The target was a winged helix-turn-helix domain-containing protein from Sulfolobaceae.

Target sequence: MFPSRKKRTEFDIEHDILSACKSGIRKTALMYKANLSYELAKKYISRLLRRGFISFDGTLYYTTESGLKRLEDLEEFQKKRSEFEAICEKLRSASRDMPEEDTTKKEGHRFFGRTMEKKGRHT

Starting nanobody, numbered sequentially along the chain: QVQLQESGGGLVEAGGSLRLSCLGSGLTDRLLSMGWFRQAPGKEREFVASIAGEGGATNYADSVKGRFTISRDNAKNTVYLQMSSLKPEDTAVYYCAGLLEDGGYVWGQGTQVTVSS

Structure prediction before any mutation:
């Protein structure tokens, strides 16, 4: 998964499709509302149909009862991911705010915790 | 290529029950779902029920909820529509349908269901 702030994971794409189909929607409107390229639509619409999370009545796509349950699970996943990311940011911020040892006491005070989150994250 | 063949239609009294069968042959594993549509004389073909290709999730038109049940027997490559509490308004030609990845359908030839009052 590329570390883009705007790039959706597979679960995010499923979430967007299931949310868009709640009240029934035509394919072209679904693609617009869920921001689907042709390739994403081909891949994910067929996957959700086969797994029974959406249905097609010949005209409109609808989120099924099992699709609504899936959507709740996807929303819970997004919530926990956000909570995890917030904790990661707290840890990174604390590391950035720790003083460097070069200004510390003469007793040879040891730095600790400055390596909790390395700056190896890609953007 | 997929072929679908319906059976089990006939004449039944109001309040009665009937089970339709749809035998699939060919590459039926490529279908996203299977299901049933119906067409009464002078009316447009309408969705009745579907069952997903995986996991057995079902969907029903409001007009048949609680009265009709769709199911699948994978060993027989057959989809069923159990119809109960039949009404004269259910009189129609019933078509088995398989949903293709491109959004089109494969259709059976249809089986007549007639519900007498």
């Amino acid at each position: 998964m590329f570390p883009s702030r705007k790039k959706r994971t597979e679960f995010d794409i499923e979430h967007d499709i299931l949310s868009a189909c709640k009240s029934g929607i035509r394919k072209t409107a679904l693609m617009y509302k869920a921001n689907l390229s042709y390739e994403l639509a081909k891949k994910y619409i067929s996957r959700l149909l086969r797994r029974g999370f959406i249905s097609f009545d010949g005209t409109l796509y609808y989120t099924t009862e099992s699709g609504l349950k899936r959507l709740e699970d996807l929303e819970e996943f997004q919530k926990k991911r956000s909570e995890f990311e917030a904790i990661c940011e707290k840890l990174r911020s604390a590391s950035r705010d720790m003083p460097e040892e070069d200004t510390t006491k003469k007793e040879g005070h040891r730095f600790f915790g400055r390596t909790m989150e390395k700056k190896g994250r890609h953007t | 290529q997929v072929q679908l063949q319906e059976s089990g239609g006939g004449l039944v009294e109001a309040g009665g029950s009937l089970r339709l069968s749809c035998l699939g042959s060919g590459l039926t594993d490529r279908l996203l779902s299977m299901g049933w549509f119906r067409q009464a004389p002078g009316k447009e073909r309408e969705f009745v029920a579907s069952i997903a290709g995986e996991g057995g999730a079902t969907n029903y038109a409001d007009s048949v909820k609680g009265r009709f049940t769709i199911s699948r027997d994978n060993a027989k490559n057959t989809v069923y529509l159990q119809m109960s509490s039949l009404k004269p308004e259910d009189t129609a030609v019933y078509y088995c349908a398989g949903l293709l990845e491109d959004g089109g359908y494969v259709w059976g030839q249809g089986t007549q269901v007639t519900v007498s009052s």

All structures and binding effects here were computed rather than measured.

## Round 1: positions 52 and 99

The nanobody received isoleucine in place of Ala52 (CDR2), which grazed target residues Leu49 to Gly52, and tryptophan in place of Leu99 (CDR3), which rested against the target's Leu49 and Phe56. Predicted binding was far weaker, and the starting design remained the current lead. No reliable pose emerged; either larger side chain may have crowded the interface.

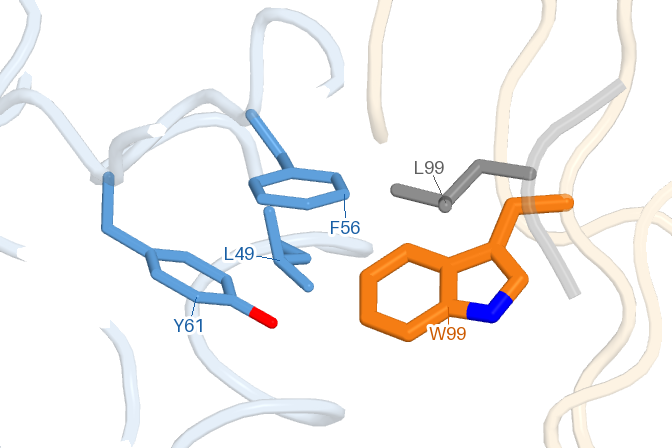
Tryptophan in place of Leu99, overlaid on the earlier pose near target Leu49, Phe56 and Tyr61, with the old side chain gray, the new one orange and target residues blue. Dashes in these pictures mark polar contacts in a single prediction; the text follows the consensus of the predictions, so the two can differ.

## Round 2: positions 57 and 103

Aspartate went in place of both Ala57 (CDR2), which lay against target Gly52, and Gly103 (CDR3), which brushed target Phe56. The pair was predicted to boost binding and became the current lead. Asp57 added a hydrogen bond to target Ser66, while Asp103 formed a salt bridge with target Lys27 and a hydrogen bond to Tyr61. These polar pairings probably outweighed the loss of binder Glu101's salt bridge to target Arg50.

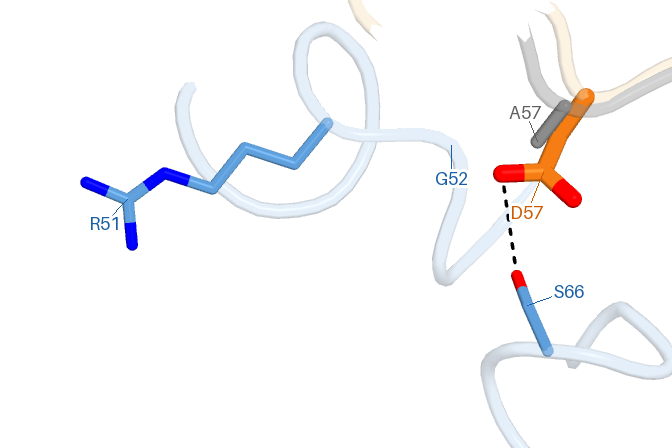
Aspartate in place of Ala57, with target Arg51, Gly52 and Ser66.

## Round 3: positions 32 and 50

Serine was tried in place of Leu32 (CDR1), which nestled against target Ser46, Leu49 and Arg50, with isoleucine in place of Ser50 (CDR2), which scarcely reached target Ser55. A large predicted loss followed, and both were discarded. The pose was uncertain, so either lost hydrophobic packing at 32 or added bulk at 50 could have been responsible.

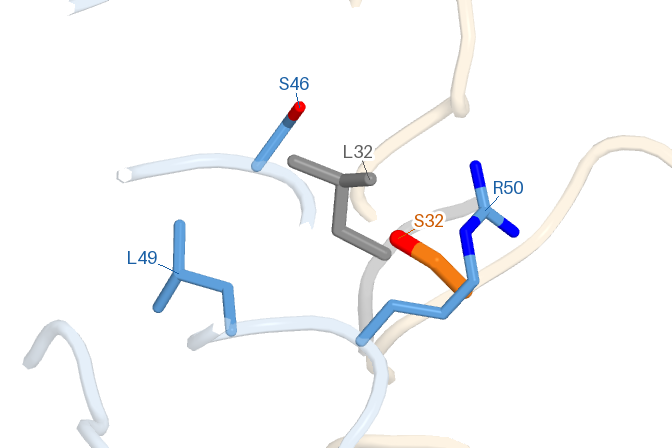
Serine in place of Leu32, overlaid on the earlier pose near target Ser46, Leu49 and Arg50.

## Round 4: position 103

Glutamine went in place of Asp103, the binder's partner for target Lys27 and Tyr61. Predicted binding was essentially unchanged, and aspartate stayed. Gln103 made no lasting contact, and binder Leu31 lost its backbone hydrogen bond to target Arg50. Salt bridges from binder Glu101 to target Arg50 and binder Asp102 to target Lys42 appeared, perhaps compensating.

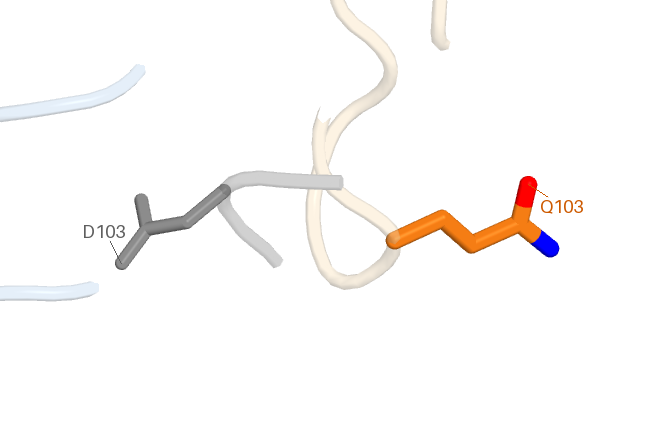
Glutamine in place of Asp103, with the old binder overlaid on the new pose and no target residue near enough to draw.

## Round 5: positions 57 and 103

This round put tryptophan in place of Asp57, which touched target Gly52 and hydrogen-bonded to Ser66, and glutamate in place of Asp103, which paired with target Lys27 and Tyr61. Predicted binding was weaker, so the current lead stood. Trp57 leaned on Ser66 without the hydrogen bond, and Glu103, though still acidic, found no stable partner. The salt bridges gained in round 4 reappeared but apparently could not offset both changes.

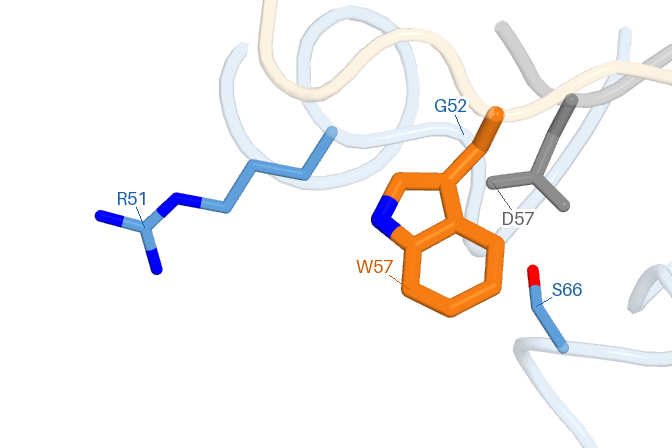
Tryptophan in place of Asp57, with target Arg51, Gly52 and Ser66.

## Round 6: position 103

Tryptophan alone went in place of Asp103, the contact for target Lys27 and Tyr61. It was predicted to diminish binding and was dropped. The indole spread across target Lys27, Ala41, Lys42 and Ile45 and hydrogen-bonded to Ser46, and binder Glu101 regained target Arg50. The broader contact did not explain the loss, though a bulky ring may have suited these lysine-flanked surroundings poorly.

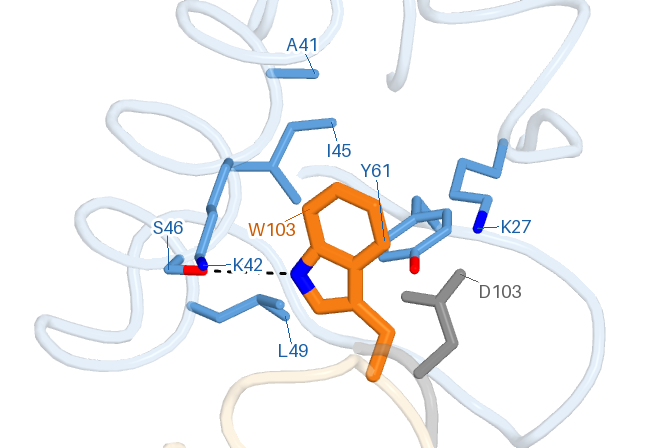
Tryptophan in place of Asp103, with target residues including Lys27, Lys42, Ile45 and Ser46.

## Round 7: position 53

Alanine was introduced in place of Gly53 (CDR2), whose backbone hydrogen-bonded to that of target Arg50. The result was a predicted gain, and the variant became the current lead. Ala53 only skimmed Arg50, and binder Leu31 also lost its bond to that residue, so the contacts offered no explanation. Alanine may have steadied the loop, being less flexible than glycine.

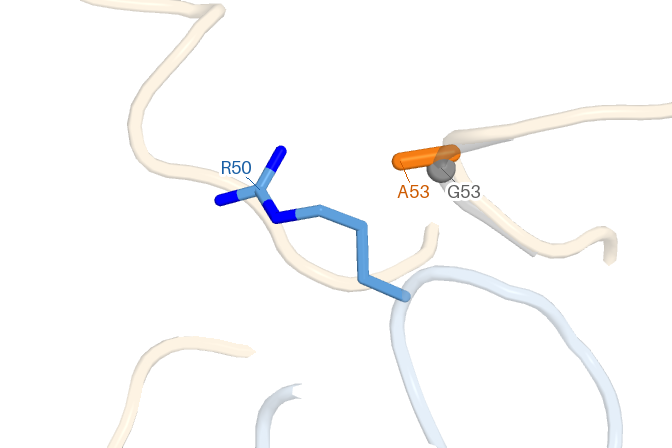
Alanine in place of Gly53, with target Arg50.

## Round 8: position 53

Next came aspartate in place of Ala53, which lightly touched target Arg50. Predicted binding held about level, and alanine was retained. Asp53 formed a salt bridge and a backbone hydrogen bond with Arg50, and binder Leu31's bond returned. The cost of stripping water from the charged groups may have cancelled the benefit.

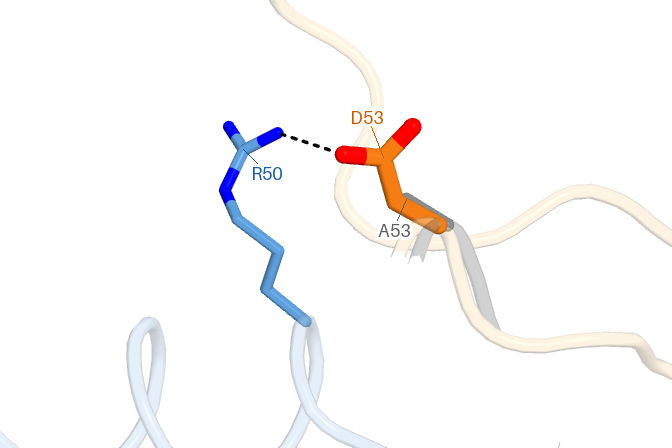
Aspartate in place of Ala53, with target Arg50.

## Round 9: positions 54 and 103

Aspartate went in place of Glu54 (CDR2), which bonded backbone to backbone with target Arg50 and lay against Arg50 and Arg51. Tyrosine went in place of Asp103, which now engaged target Lys27, Phe56 and Tyr61. Together they were predicted to diminish binding sharply, and neither was kept. No dependable pose was found. Tyrosine may have shared tryptophan's drawback at 103, but the shorter acid at 54 could also have contributed.

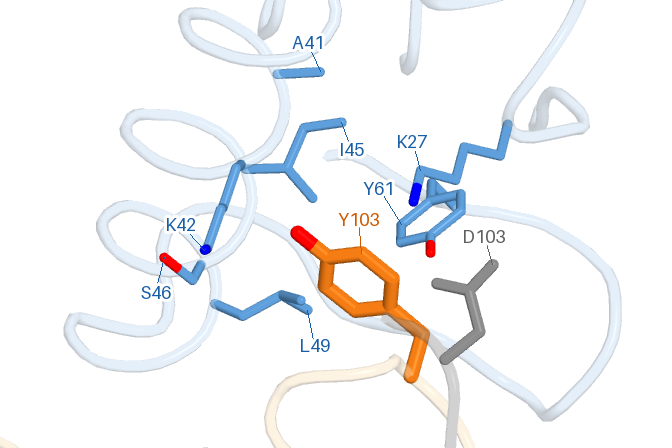
Tyrosine in place of Asp103, with target residues including Lys27, Lys42, Ile45 and Tyr61.

## Round 10: position 103

Glycine returned in place of Asp103, which contacted target Lys27, Phe56 and Tyr61. Predicted binding was weaker, and aspartate remained. Gly103 merely brushed Phe56, although binder Ala53 gained a backbone bond to target Arg50. This reversal suggested that aspartate's contacts mattered when, unlike in round 4, no other salt bridges replaced them.

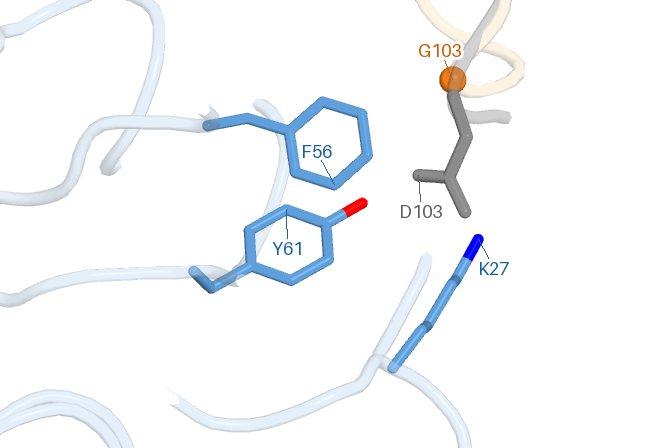
Glycine in place of Asp103, with target Lys27, Phe56 and Tyr61.

## Round 11: positions 32 and 53

The substitutions were isoleucine in place of Leu32, which sat against target Ser46, Leu49 and Arg50, and leucine in place of Ala53, at the edge of Arg50. The predicted loss was large, leaving the current lead unchanged. The complex could not be modelled with confidence. Altered branching at 32 or extra bulk at 53 might have spoiled the fit around Arg50.

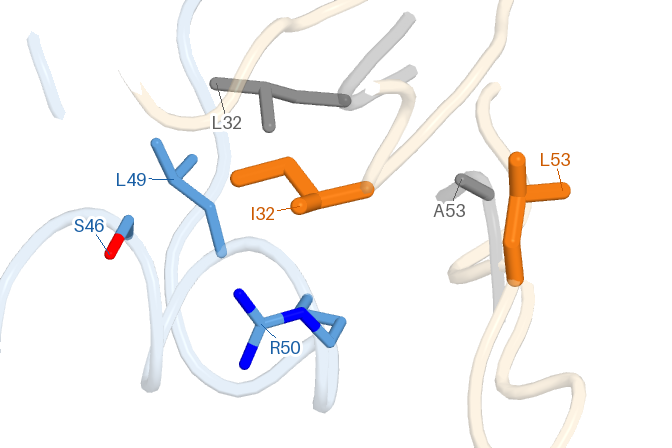
Isoleucine in place of Leu32 and leucine in place of Ala53, with target Ser46, Leu49 and Arg50.

## Round 12: positions 32 and 99

Valine went in place of Leu32, which covered target Ser46, Leu49 and Arg50, and tyrosine in place of Leu99, which met target Leu49 and Phe56. Predicted binding was much weaker, and both leucines stayed. The new residues kept those partners, and binder Glu101 bridged to target Arg50. Tyr99 also hydrogen-bonded to target Tyr61, while binder Asp103 lost Tyr61 and Phe56. The ring may have displaced Asp103, or valine may have packed less snugly.

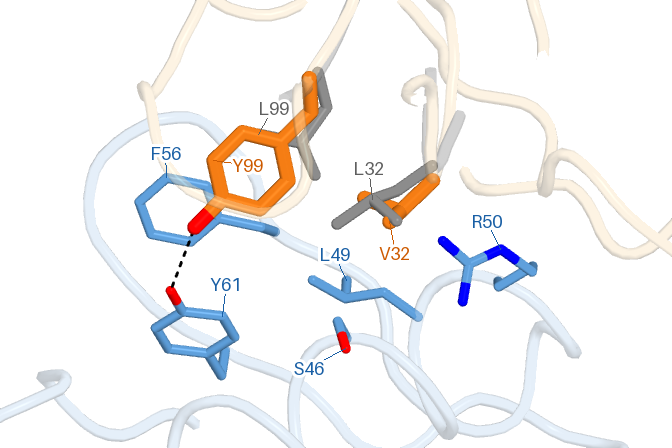
Valine in place of Leu32 and tyrosine in place of Leu99, with target Ser46, Leu49, Arg50, Phe56 and Tyr61.

## Round 13: position 102

Threonine was tried in place of Asp102 (CDR3), which barely reached target Lys27 and Tyr38. No clear predicted gain or loss resulted, so the current lead stood. Thr102 hydrogen-bonded to target Lys27, touched Ile45 and Ser46, and made a backbone hydrogen bond to Tyr61. Binder Asp103 lost its own Tyr61 bond, suggesting a roughly even trade.

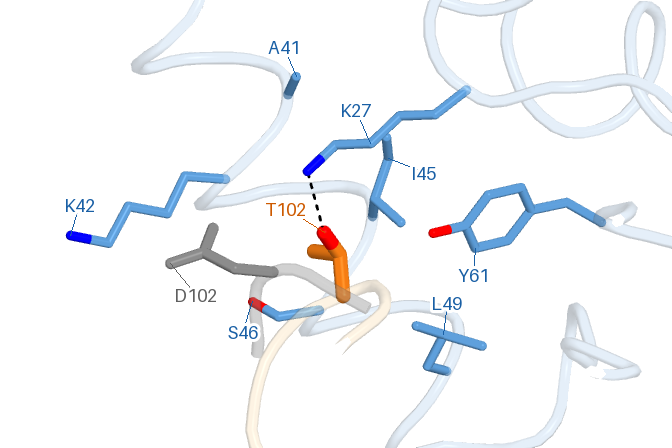
Threonine in place of Asp102, with target residues including Lys27, Ile45, Ser46 and Tyr61.

## Round 14: positions 54 and 101

Leucine went in place of Glu54, beside target Arg50 and Arg51, and glycine in place of Glu101 (CDR3), which touched target Ser46. The pair was predicted to diminish binding and was set aside. Leu54 preserved the old contacts, but Gly101 made none consistently, and binder Asp103 left target Phe56. Removing two acids near the arginines may have weakened attraction, or glycine may have loosened CDR3.

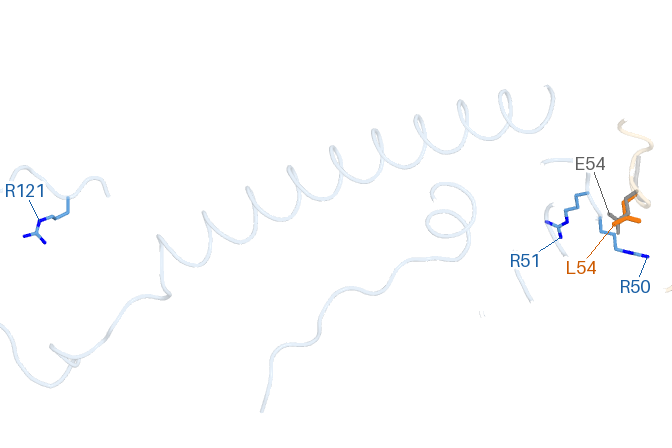
Leucine in place of Glu54, with target Arg50, Arg51 and Arg121.

## Round 15: positions 50 and 105

Phenylalanine went in place of Ser50, which grazed target Ser55, and asparagine in place of Tyr105 (CDR3), which lay against target Phe56 and Gly58 and hydrogen-bonded to their backbones. A steep predicted loss ruled out the pair. Phe50 reached target Leu49 and Ser55, but Asn105 held no contact, and binder Asp103 lost target Phe56 and Tyr61. Losing tyrosine's ring and hydroxyl was a plausible cause, though crowding by Phe50 could not be excluded.

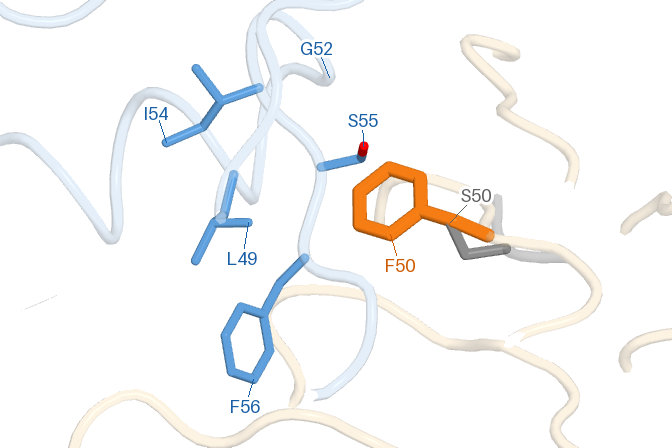
Phenylalanine in place of Ser50, with target residues including Leu49, Ser55 and Phe56.

## Round 16: positions 59 and 102

Threonine went in place of both Asn59 (CDR2), which touched and hydrogen-bonded to target Ser55, and Asp102, at the fringe of target Lys27 and Tyr38. Predicted binding was stronger, making this the current lead. Thr59 kept the Ser55 contacts, and Thr102 repeated its round 13 contacts, again at the expense of Asp103's bond to target Tyr61. Since Thr102 alone had been neutral, the gain probably came from Thr59 or the combination. Threonine's branched side chain may have suited the nanobody's strand at 59.

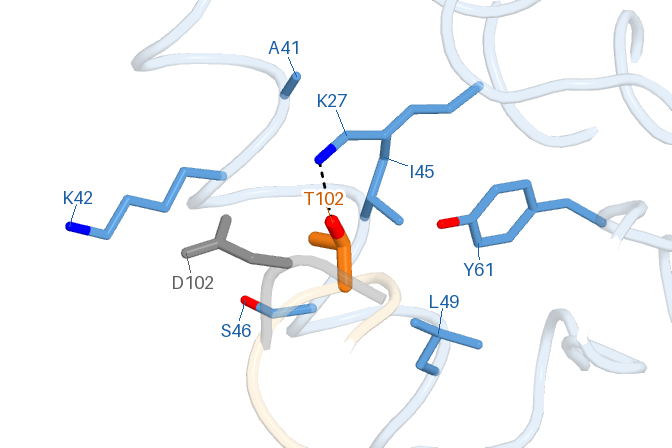
Threonine in place of Asp102, with target residues including Lys27, Ile45, Ser46 and Tyr61.

## The final design

The round 16 variant was the best overall, carrying Ala53, Asp57, Thr59, Thr102 and Asp103. Its interface was modelled with confidence, and its predicted binding was far stronger than the starting nanobody's.

Final sequence: QVQLQESGGGLVEAGGSLRLSCLGSGLTDRLLSMGWFRQAPGKEREFVASIAAEGGDTTYADSVKGRFTISRDNAKNTVYLQMSSLKPEDTAVYYCAGLLETDGYVWGQGTQVTVSS

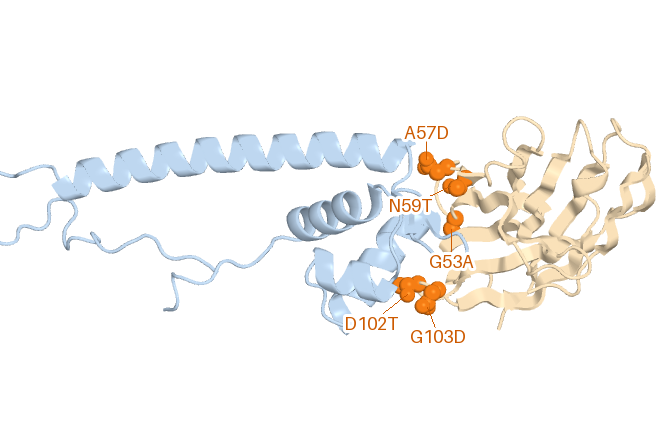
The whole final complex, with the target pale blue, the binder pale orange and side chains that differ from the start as orange spheres.

## What the predictions favored

The predictions favored a hydrophobic center, with binder Leu32 and Leu99 against target Leu49, and Leu99 and Tyr105 against target Phe56. Every variant altering these binder residues brought a large predicted loss, although each carried a second substitution. Framework Phe37 and Phe47, never varied, rested on target Asp57, and the backbones of binder Asp29 and Glu54 held target Arg50.

Around that center, compact polar side chains were preferred: binder Asp57 for target Ser66, Thr59 for target Ser55, and Thr102 and Asp103 for target Lys27. At binder position 53, alanine outperformed glycine and aspartate added nothing further.

The predictions argued against tryptophan or glycine at binder position 103. Less certainly, because the substitutions came in pairs, they disfavored bulky residues at 50, 52, 53, 57 and 99, and removing the glutamates at 54 and 101. Additional contacts alone did not ensure a predicted gain.